Client: The target is a transcriptional regulator of the XRE family from Erwinia, perhaps one domain of it, and the binder is a nanobody. Here are the two starting sequences, numbered straight along each chain.
Target: MKTLLQVYFGKRVALLRKDKHLTQEALAEACDLNRTYLSGLETGKRNPSLSTISKLAKALGIQMKEIFI
Starting nanobody: EVQLVESGGGLVQPGGSLRLSCAASGRTSNVELMGWYRQAPGKGRELVAGILPDDGETGYADSVKGRFTISRDNAKNTLYLQMNSLRPEDTAVYYCAFPIMSRRGGRLRGYRYWGQGTLVTVSS
What is this target, and where does the nanobody sit?

Consultant: XRE-family regulators typically bind DNA through a helix-turn-helix fold. The modelled site is one face of the target's first long helix, from Leu4 to Asp19, with the chain's C-terminal end beside it. Greasy residues such as Leu4, Tyr8 and Leu15 alternate with charged Lys11, Arg12 and Asp19. Structures and binding changes alike are computed, the latter from how a structure prediction model rates each variant's interface; nothing here is measured.

Client: The starting design is the first template. What do Gly50Ile, Asp55Ile, Arg103Glu and Arg109Tyr do together?

Consultant: Together they are predicted to weaken binding sharply, so the template stands. In it, binder Asp55 pairs with target Lys11 and Arg103 with target Asp19, while Gly50 and Arg109 make only slight contact. The variant's own pose is too uncertain to read. Arg103Glu probably hurts, since it sets a negative charge facing Asp19.

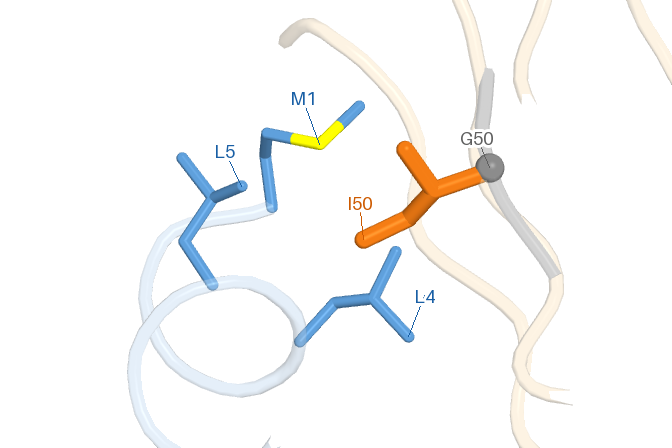
Gly50Ile laid onto the template's pose, with the old side chain gray, the new one orange and the target's Met1, Leu4 and Leu5 blue. Throughout, dashed lines are the polar contacts of just the one model drawn; the text counts only contacts that most of the models share.

Client: From the same template, what about Gly50Asp, Gly59Leu, Leu108Phe and Arg112Pro?

Consultant: A large loss of binding is predicted, and none of the four is kept. Leu108 in CDR3 rests against target Leu15 and Asp19, and the side chain of Arg112 hydrogen-bonds to the backbone of target Ile69. The new contacts can't be read with confidence. Proline's side chain cannot make that hydrogen bond, which may be part of the cost.

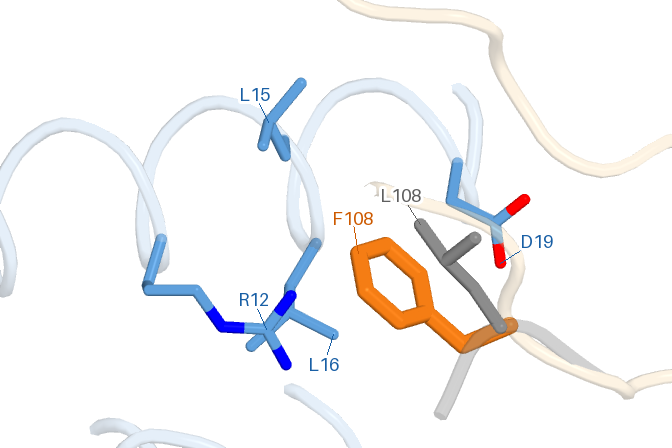
Leu108Phe beside the target's Arg12, Leu15, Leu16 and Asp19.

Client: Next come two aromatics, Gly59Phe and Pro99Phe. How do they fare?

Consultant: This pair is predicted to weaken binding by a wide margin, leaving the template unchanged. Gly59 in CDR2 only grazes target Met1 and Leu4, while Pro99 in CDR3 sits against target Tyr8. No reliable contacts emerge for either phenylalanine. Both are much bulkier than what they replace, so crowding is a reasonable suspicion.

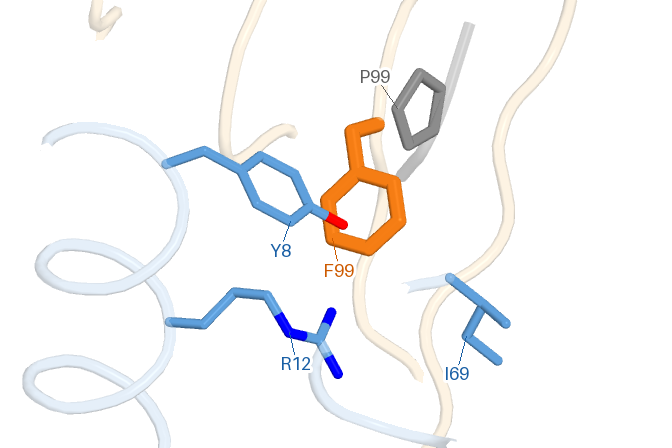
Pro99Phe beside the target's Tyr8, Arg12 and Ile69.

Client: And Arg107Lys with Leu108Ala, both in CDR3?

Consultant: Binding is predicted to weaken, though less severely, and the template holds. Arg107 has only marginal contact with target Gly61 and Ile62, and lysine keeps its charge. Leu108 covers Leu15 and Asp19. The variant's contacts are unresolved, but alanine offers less greasy surface there, a likely contributor.

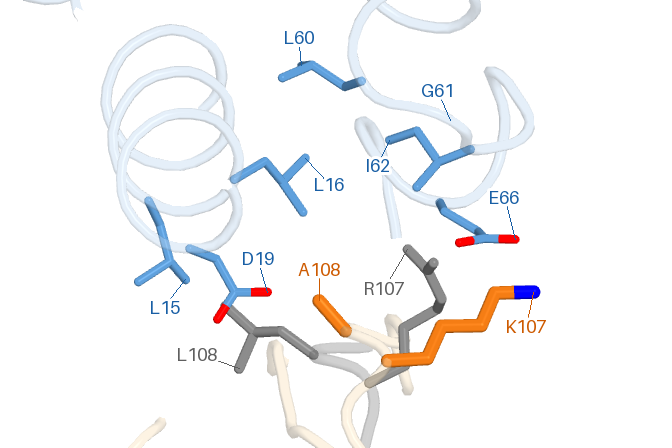
Leu108Ala and Arg107Lys near the target's Leu15, Asp19, Gly61, Ile62 and Glu66.

Client: What follows from Leu33Pro, Ile100Tyr, Leu108Val and Tyr111Phe on that template?

Consultant: The four are predicted to weaken binding greatly, and are dropped. Leu33 in CDR1 packs against target Leu4 and Tyr8; Ile100 reaches target Arg12 through its backbone; Tyr111 just meets Ile69. With no trustworthy new pose, the blame can't be divided. Proline's rigidity may disturb the loop that presents position 33.

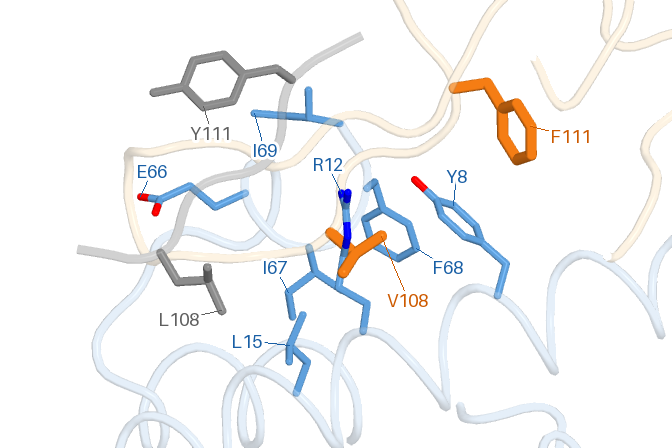
Leu108Val and Tyr111Phe laid onto the template's pose, near the target's Arg12, Leu15, Phe68 and Ile69.

Client: Does Leu108Pro with Gly110Ile change the picture?

Consultant: It is predicted to weaken binding, so the template is retained. Leu108 again gives up its place on target Leu15 and Asp19, while Gly110 had only light contact with Arg12 and Ile69. What replaces these contacts is unclear. Proline is smaller than leucine and probably covers less of the greasy surface.

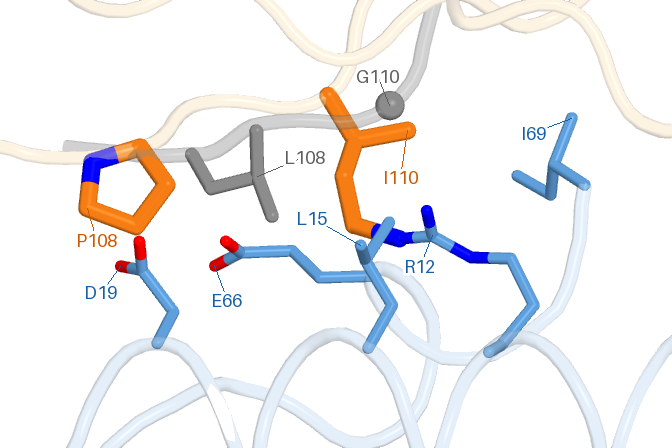
Leu108Pro and Gly110Ile beside the target's Arg12, Leu15, Asp19, Glu66 and Ile69.

Client: Take Leu33Met, Gly50His, Ile100Val and Arg103Ser next, from the unchanged template.

Consultant: Binding is predicted to weaken strongly, and the template stays put. Methionine is still greasy, and Ile100 contacts the target through its backbone. Arg103, however, pairs with target Asp19, and uncharged serine cannot replace that salt bridge. That is a plausible part of the loss, though the variant's contacts remain uncertain.

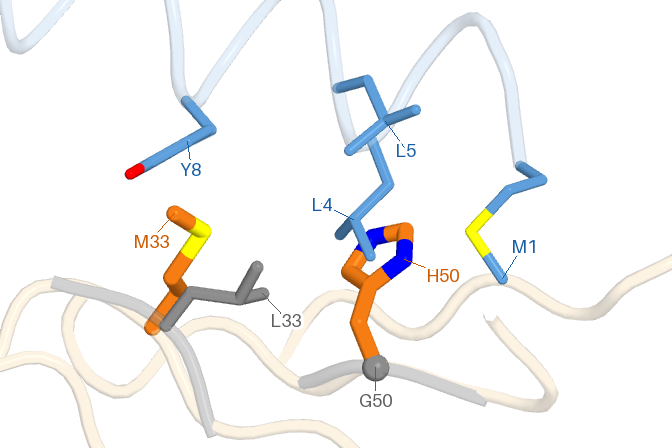
Leu33Met and Gly50His laid onto the template's pose, near the target's Met1, Leu4, Leu5 and Tyr8.

Client: Then Leu52Tyr in CDR2 and Ile100Asp in CDR3?

Consultant: Together they are predicted to weaken binding heavily; neither is carried forward. Leu52 nestles among target Leu4, Val7 and Tyr8, a largely greasy patch. Tyrosine is larger and more polar, so it may fit poorly there. The new pose is too doubtful to confirm this or to separate it from the effect of Ile100Asp.

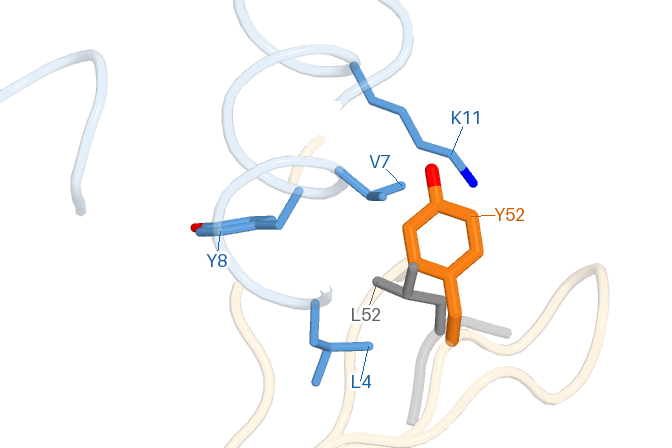
Leu52Tyr laid onto the template's pose, beside the target's Leu4, Val7, Tyr8 and Lys11.

Client: What about Arg103Lys, Arg107Leu, Leu108Ile and Arg109Glu?

Consultant: The set is predicted to weaken binding, and the template survives. Arg103Lys preserves the positive charge opposite target Asp19, and Leu108Ile stays greasy. Arg109Glu instead brings a negative charge near target Glu66, where repulsion is likely. The predicted contacts are too unsure to settle it.

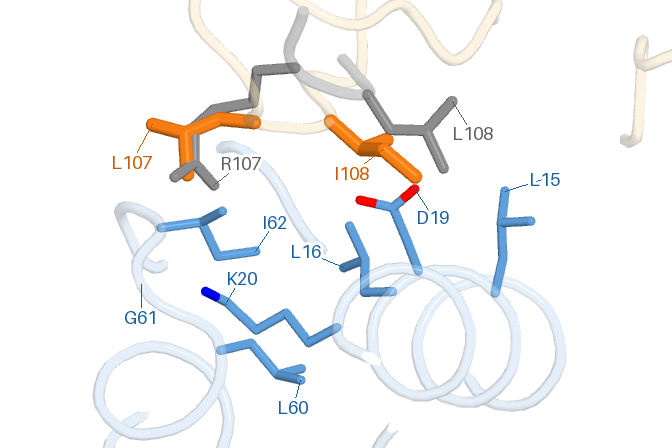
Leu108Ile and Arg107Leu near the target's Leu15, Leu16, Asp19, Gly61 and Ile62.

Client: Met101Arg and Arg109Tyr, on the same template?

Consultant: The prediction is weaker binding, so both changes are set aside. Met101 lies against target Arg12, Leu15 and Leu16. Arginine there would place a positive charge near Arg12 and among leucines, a probable handicap. No dependable contacts are available for the variant, and Arg109Tyr may also contribute.

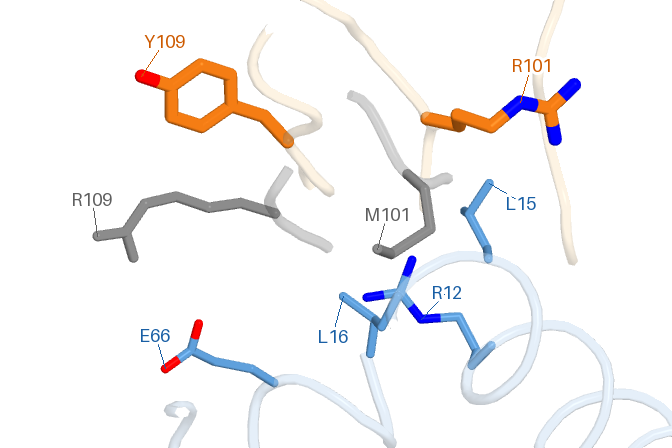
Met101Arg and Arg109Tyr near the target's Arg12, Leu15, Leu16 and Glu66.

Client: How do Glu32Asp, Leu33Lys, Gly110Pro and Tyr111Leu behave as a group?

Consultant: As a group they are predicted to weaken binding substantially, and the template is kept. Glu32 touches target Tyr8 and pairs with Arg12; aspartate is shorter but equally charged. Leu33Lys puts a charge where a greasy side chain met Leu4 and Tyr8, which likely costs binding. The pose is too vague to apportion the loss.

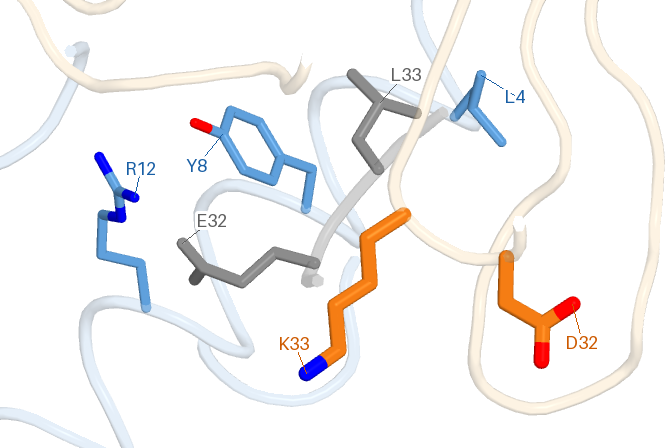
Leu33Lys and Glu32Asp laid onto the template's pose, beside the target's Leu4, Tyr8 and Arg12.

Client: And Ile100Pro, Arg107Asn, Tyr111Arg and Arg112Thr?

Consultant: They are predicted to weaken binding markedly, so the starting design is still the template. Arg112 both packs on target Ile69 and hydrogen-bonds to its backbone. Threonine is much shorter and may not keep both contacts. The other three changes can't be cleared, because the variant's contacts are not resolved.

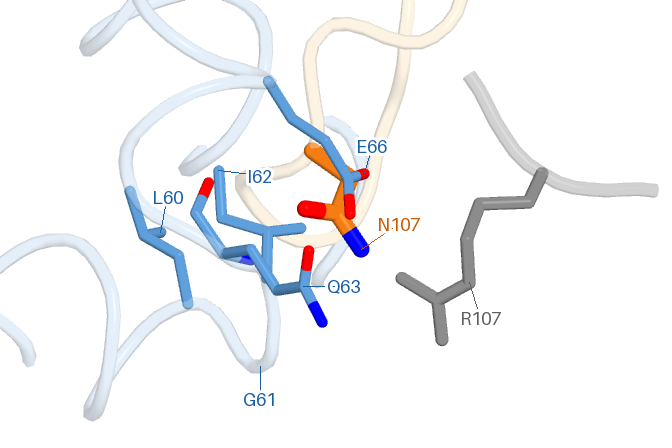
Arg107Asn laid onto the template's pose, near the target's Gly61, Ile62, Gln63 and Glu66.

Client: Now Glu57Phe in CDR2 with Pro99Thr in CDR3.

Consultant: This pair is predicted to strengthen binding and becomes the new template. Glu57 touched only target Leu4; Phe57 covers Thr3, Leu4 and Val7. Thr99 has just light contact with Tyr8, Arg12 and Ile69. Asp54 loses its salt bridge with Lys11 and Met101 its contact with Leu16. The greasy aromatic ring probably suits Leu4 and Val7, but the two changes were not tested apart.

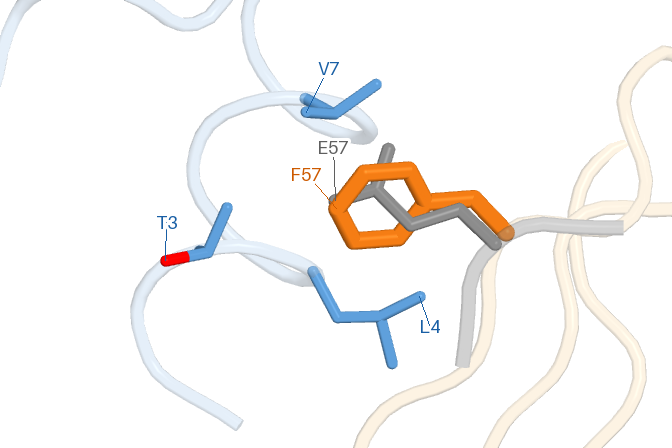
Glu57Phe beside the target's Thr3, Leu4 and Val7.

Client: On this new template, what do Thr99Ser, Arg107His, Arg109Tyr and Arg112Tyr do?

Consultant: They are predicted to weaken binding, and the template remains. Ser99 gains hydrogen bonds to target Tyr8 and Arg12. But Arg107 had bonded to the backbone of Gly61 and paired with Glu66, and Arg109 had also paired with Glu66; His107 and Tyr109 lose those links. Tyr112 still packs on Ile69 but drops a hydrogen bond to the backbone of Phe68. The lost polar contacts may outweigh the gains, though which one matters is unclear.

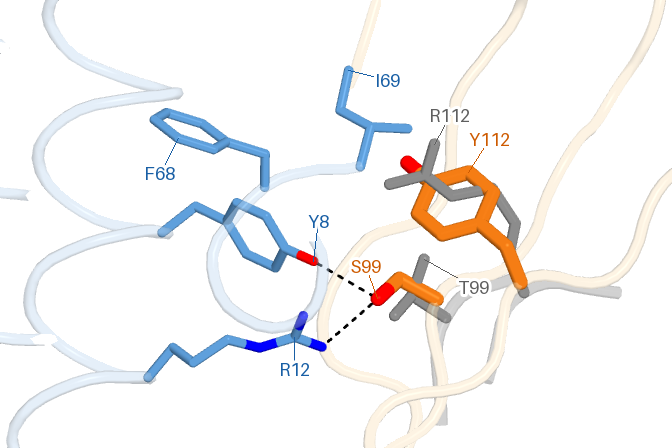
Thr99Ser and Arg112Tyr beside the target's Tyr8, Arg12, Phe68 and Ile69.

Client: Asp55Leu, Arg107Ser, Arg109Lys and Gly110Ala, from the same template?

Consultant: Binding is predicted to stay about the same, so the template is not replaced. Leu55 gives up the salt bridge with target Lys11 but lies against it, while neighbouring Asp54 now forms one. Ser107 and Lys109 hold no steady contact, and Ala110 packs on Ile69. Asp54 may be compensating for charge pairs lost elsewhere.

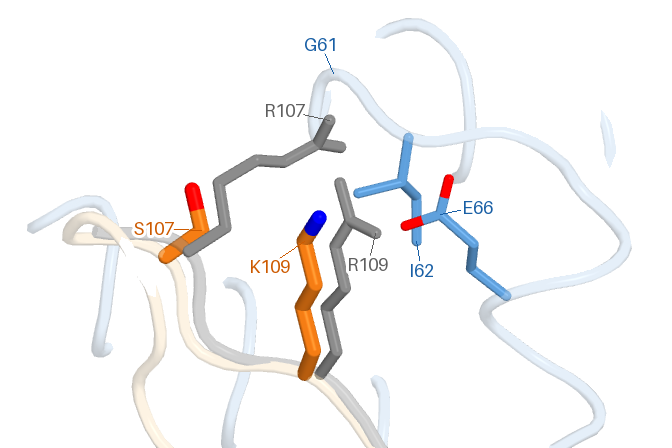
Arg107Ser and Arg109Lys near the target's Gly61, Ile62 and Glu66.

Client: Next, Leu52Ile, Ile100Val, Arg107Gly and Gly110Pro.

Consultant: The combination is predicted to strengthen binding, and it takes over as template. Ile52 keeps target Leu4, Val7 and Tyr8 and adds Lys11; Pro110 packs on Arg12 and Glu66. Glu32 gains a hydrogen bond to Tyr8, Leu33 packs on Leu4, and Leu47 moves from Met1 to Ile69. In exchange, Gly107 loses both of arginine's contacts and Arg112 its hydrogen bond to Phe68's backbone. Position 100 has no steady contact before or after. The added packing plausibly pays for the losses, but no single change can claim the credit.

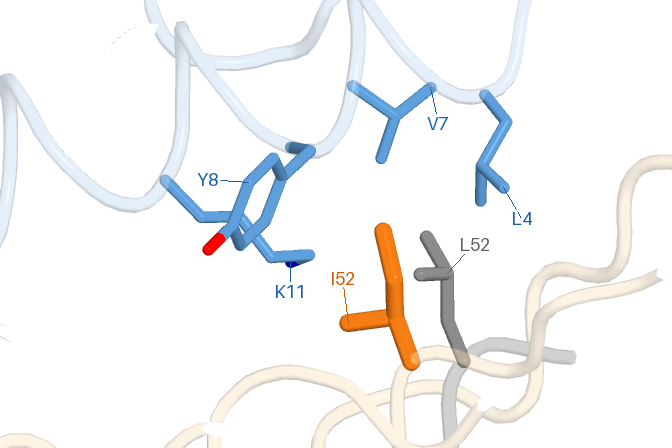
Leu52Ile beside the target's Leu4, Val7, Tyr8 and Lys11.

Client: And Asp55Glu with Gly59Thr on that template?

Consultant: The pair is predicted to weaken binding badly, and is rejected. Glu55 swaps the salt bridge with target Lys11 for contact with Val7, and Thr59 packs on Leu4. Glu32 loses its hydrogen bond to Tyr8, and Leu47 leaves Ile69. A charged side chain against greasy Val7 is a poor trade, which may explain part of the drop.

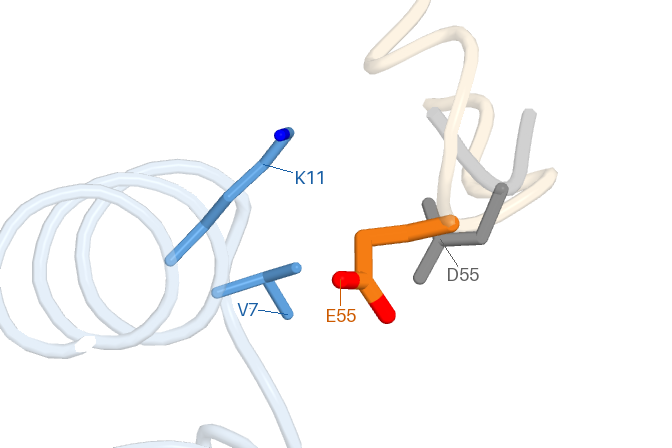
Asp55Glu beside the target's Val7 and Lys11.

Client: Which design stands as the overall best?

Consultant: The template that entered that step. It carries Leu52Ile, Glu57Phe, Pro99Thr, Ile100Val, Arg107Gly and Gly110Pro, and is predicted to bind far more strongly than the starting design. Its modelled interface is only moderately confident, and whether it really binds is unknown.
Final nanobody: EVQLVESGGGLVQPGGSLRLSCAASGRTSNVELMGWYRQAPGKGRELVAGIIPDDGFTGYADSVKGRFTISRDNAKNTLYLQMNSLRPEDTAVYYCAFTVMSRRGGGLRPYRYWGQGTLVTVSS

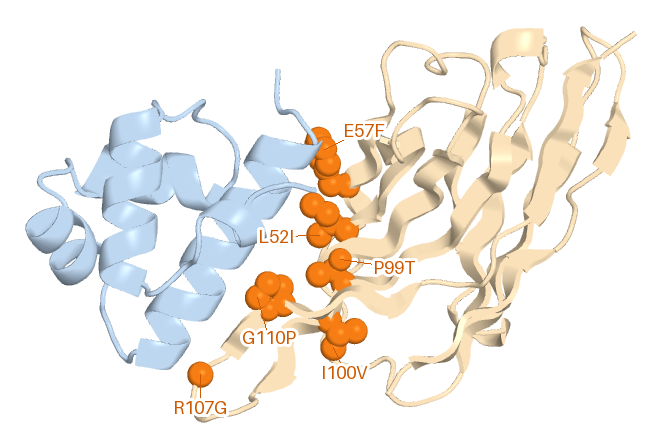
The whole final complex, with the target pale blue, the binder pale orange and the side chains that differ from the start as orange spheres.

Client: What, then, does this target want from a binder?

Consultant: The predictions favor greasy side chains along the target's first helix: isoleucine at 52 and phenylalanine at 57 over Leu4 and Val7, leucine at 33 near Leu4 and Tyr8, and methionine at 101 and leucine at 108 around Leu15. Every replacement tried at 33, 101 or 108 came in a losing group, though never alone.

Around that core they favor matched charges: Glu32 for Arg12, Asp54 and Asp55 for Lys11, Arg103 for Asp19 and Arg109 for Glu66. Asp55 looks replaceable when Asp54 takes over Lys11, yet the longer glutamate came with a large loss. Arg107 seems dispensable, since glycine there belongs to the best design. Arg112 is less clear: its replacements all sat in losing groups, but the best design lacks its hydrogen bond.

The predictions also favor leaving Gly50 and Gly59 alone, as every larger side chain tried there accompanied a large loss. Position 99 accepts threonine in the best design, whereas phenylalanine came with a steep drop. Proline at 110 appears in both a winning and a losing group, so its value depends on company or remains unproven. Above all, avoid placing charges against the greasy helix face, or like charges opposite Asp19 and Glu66.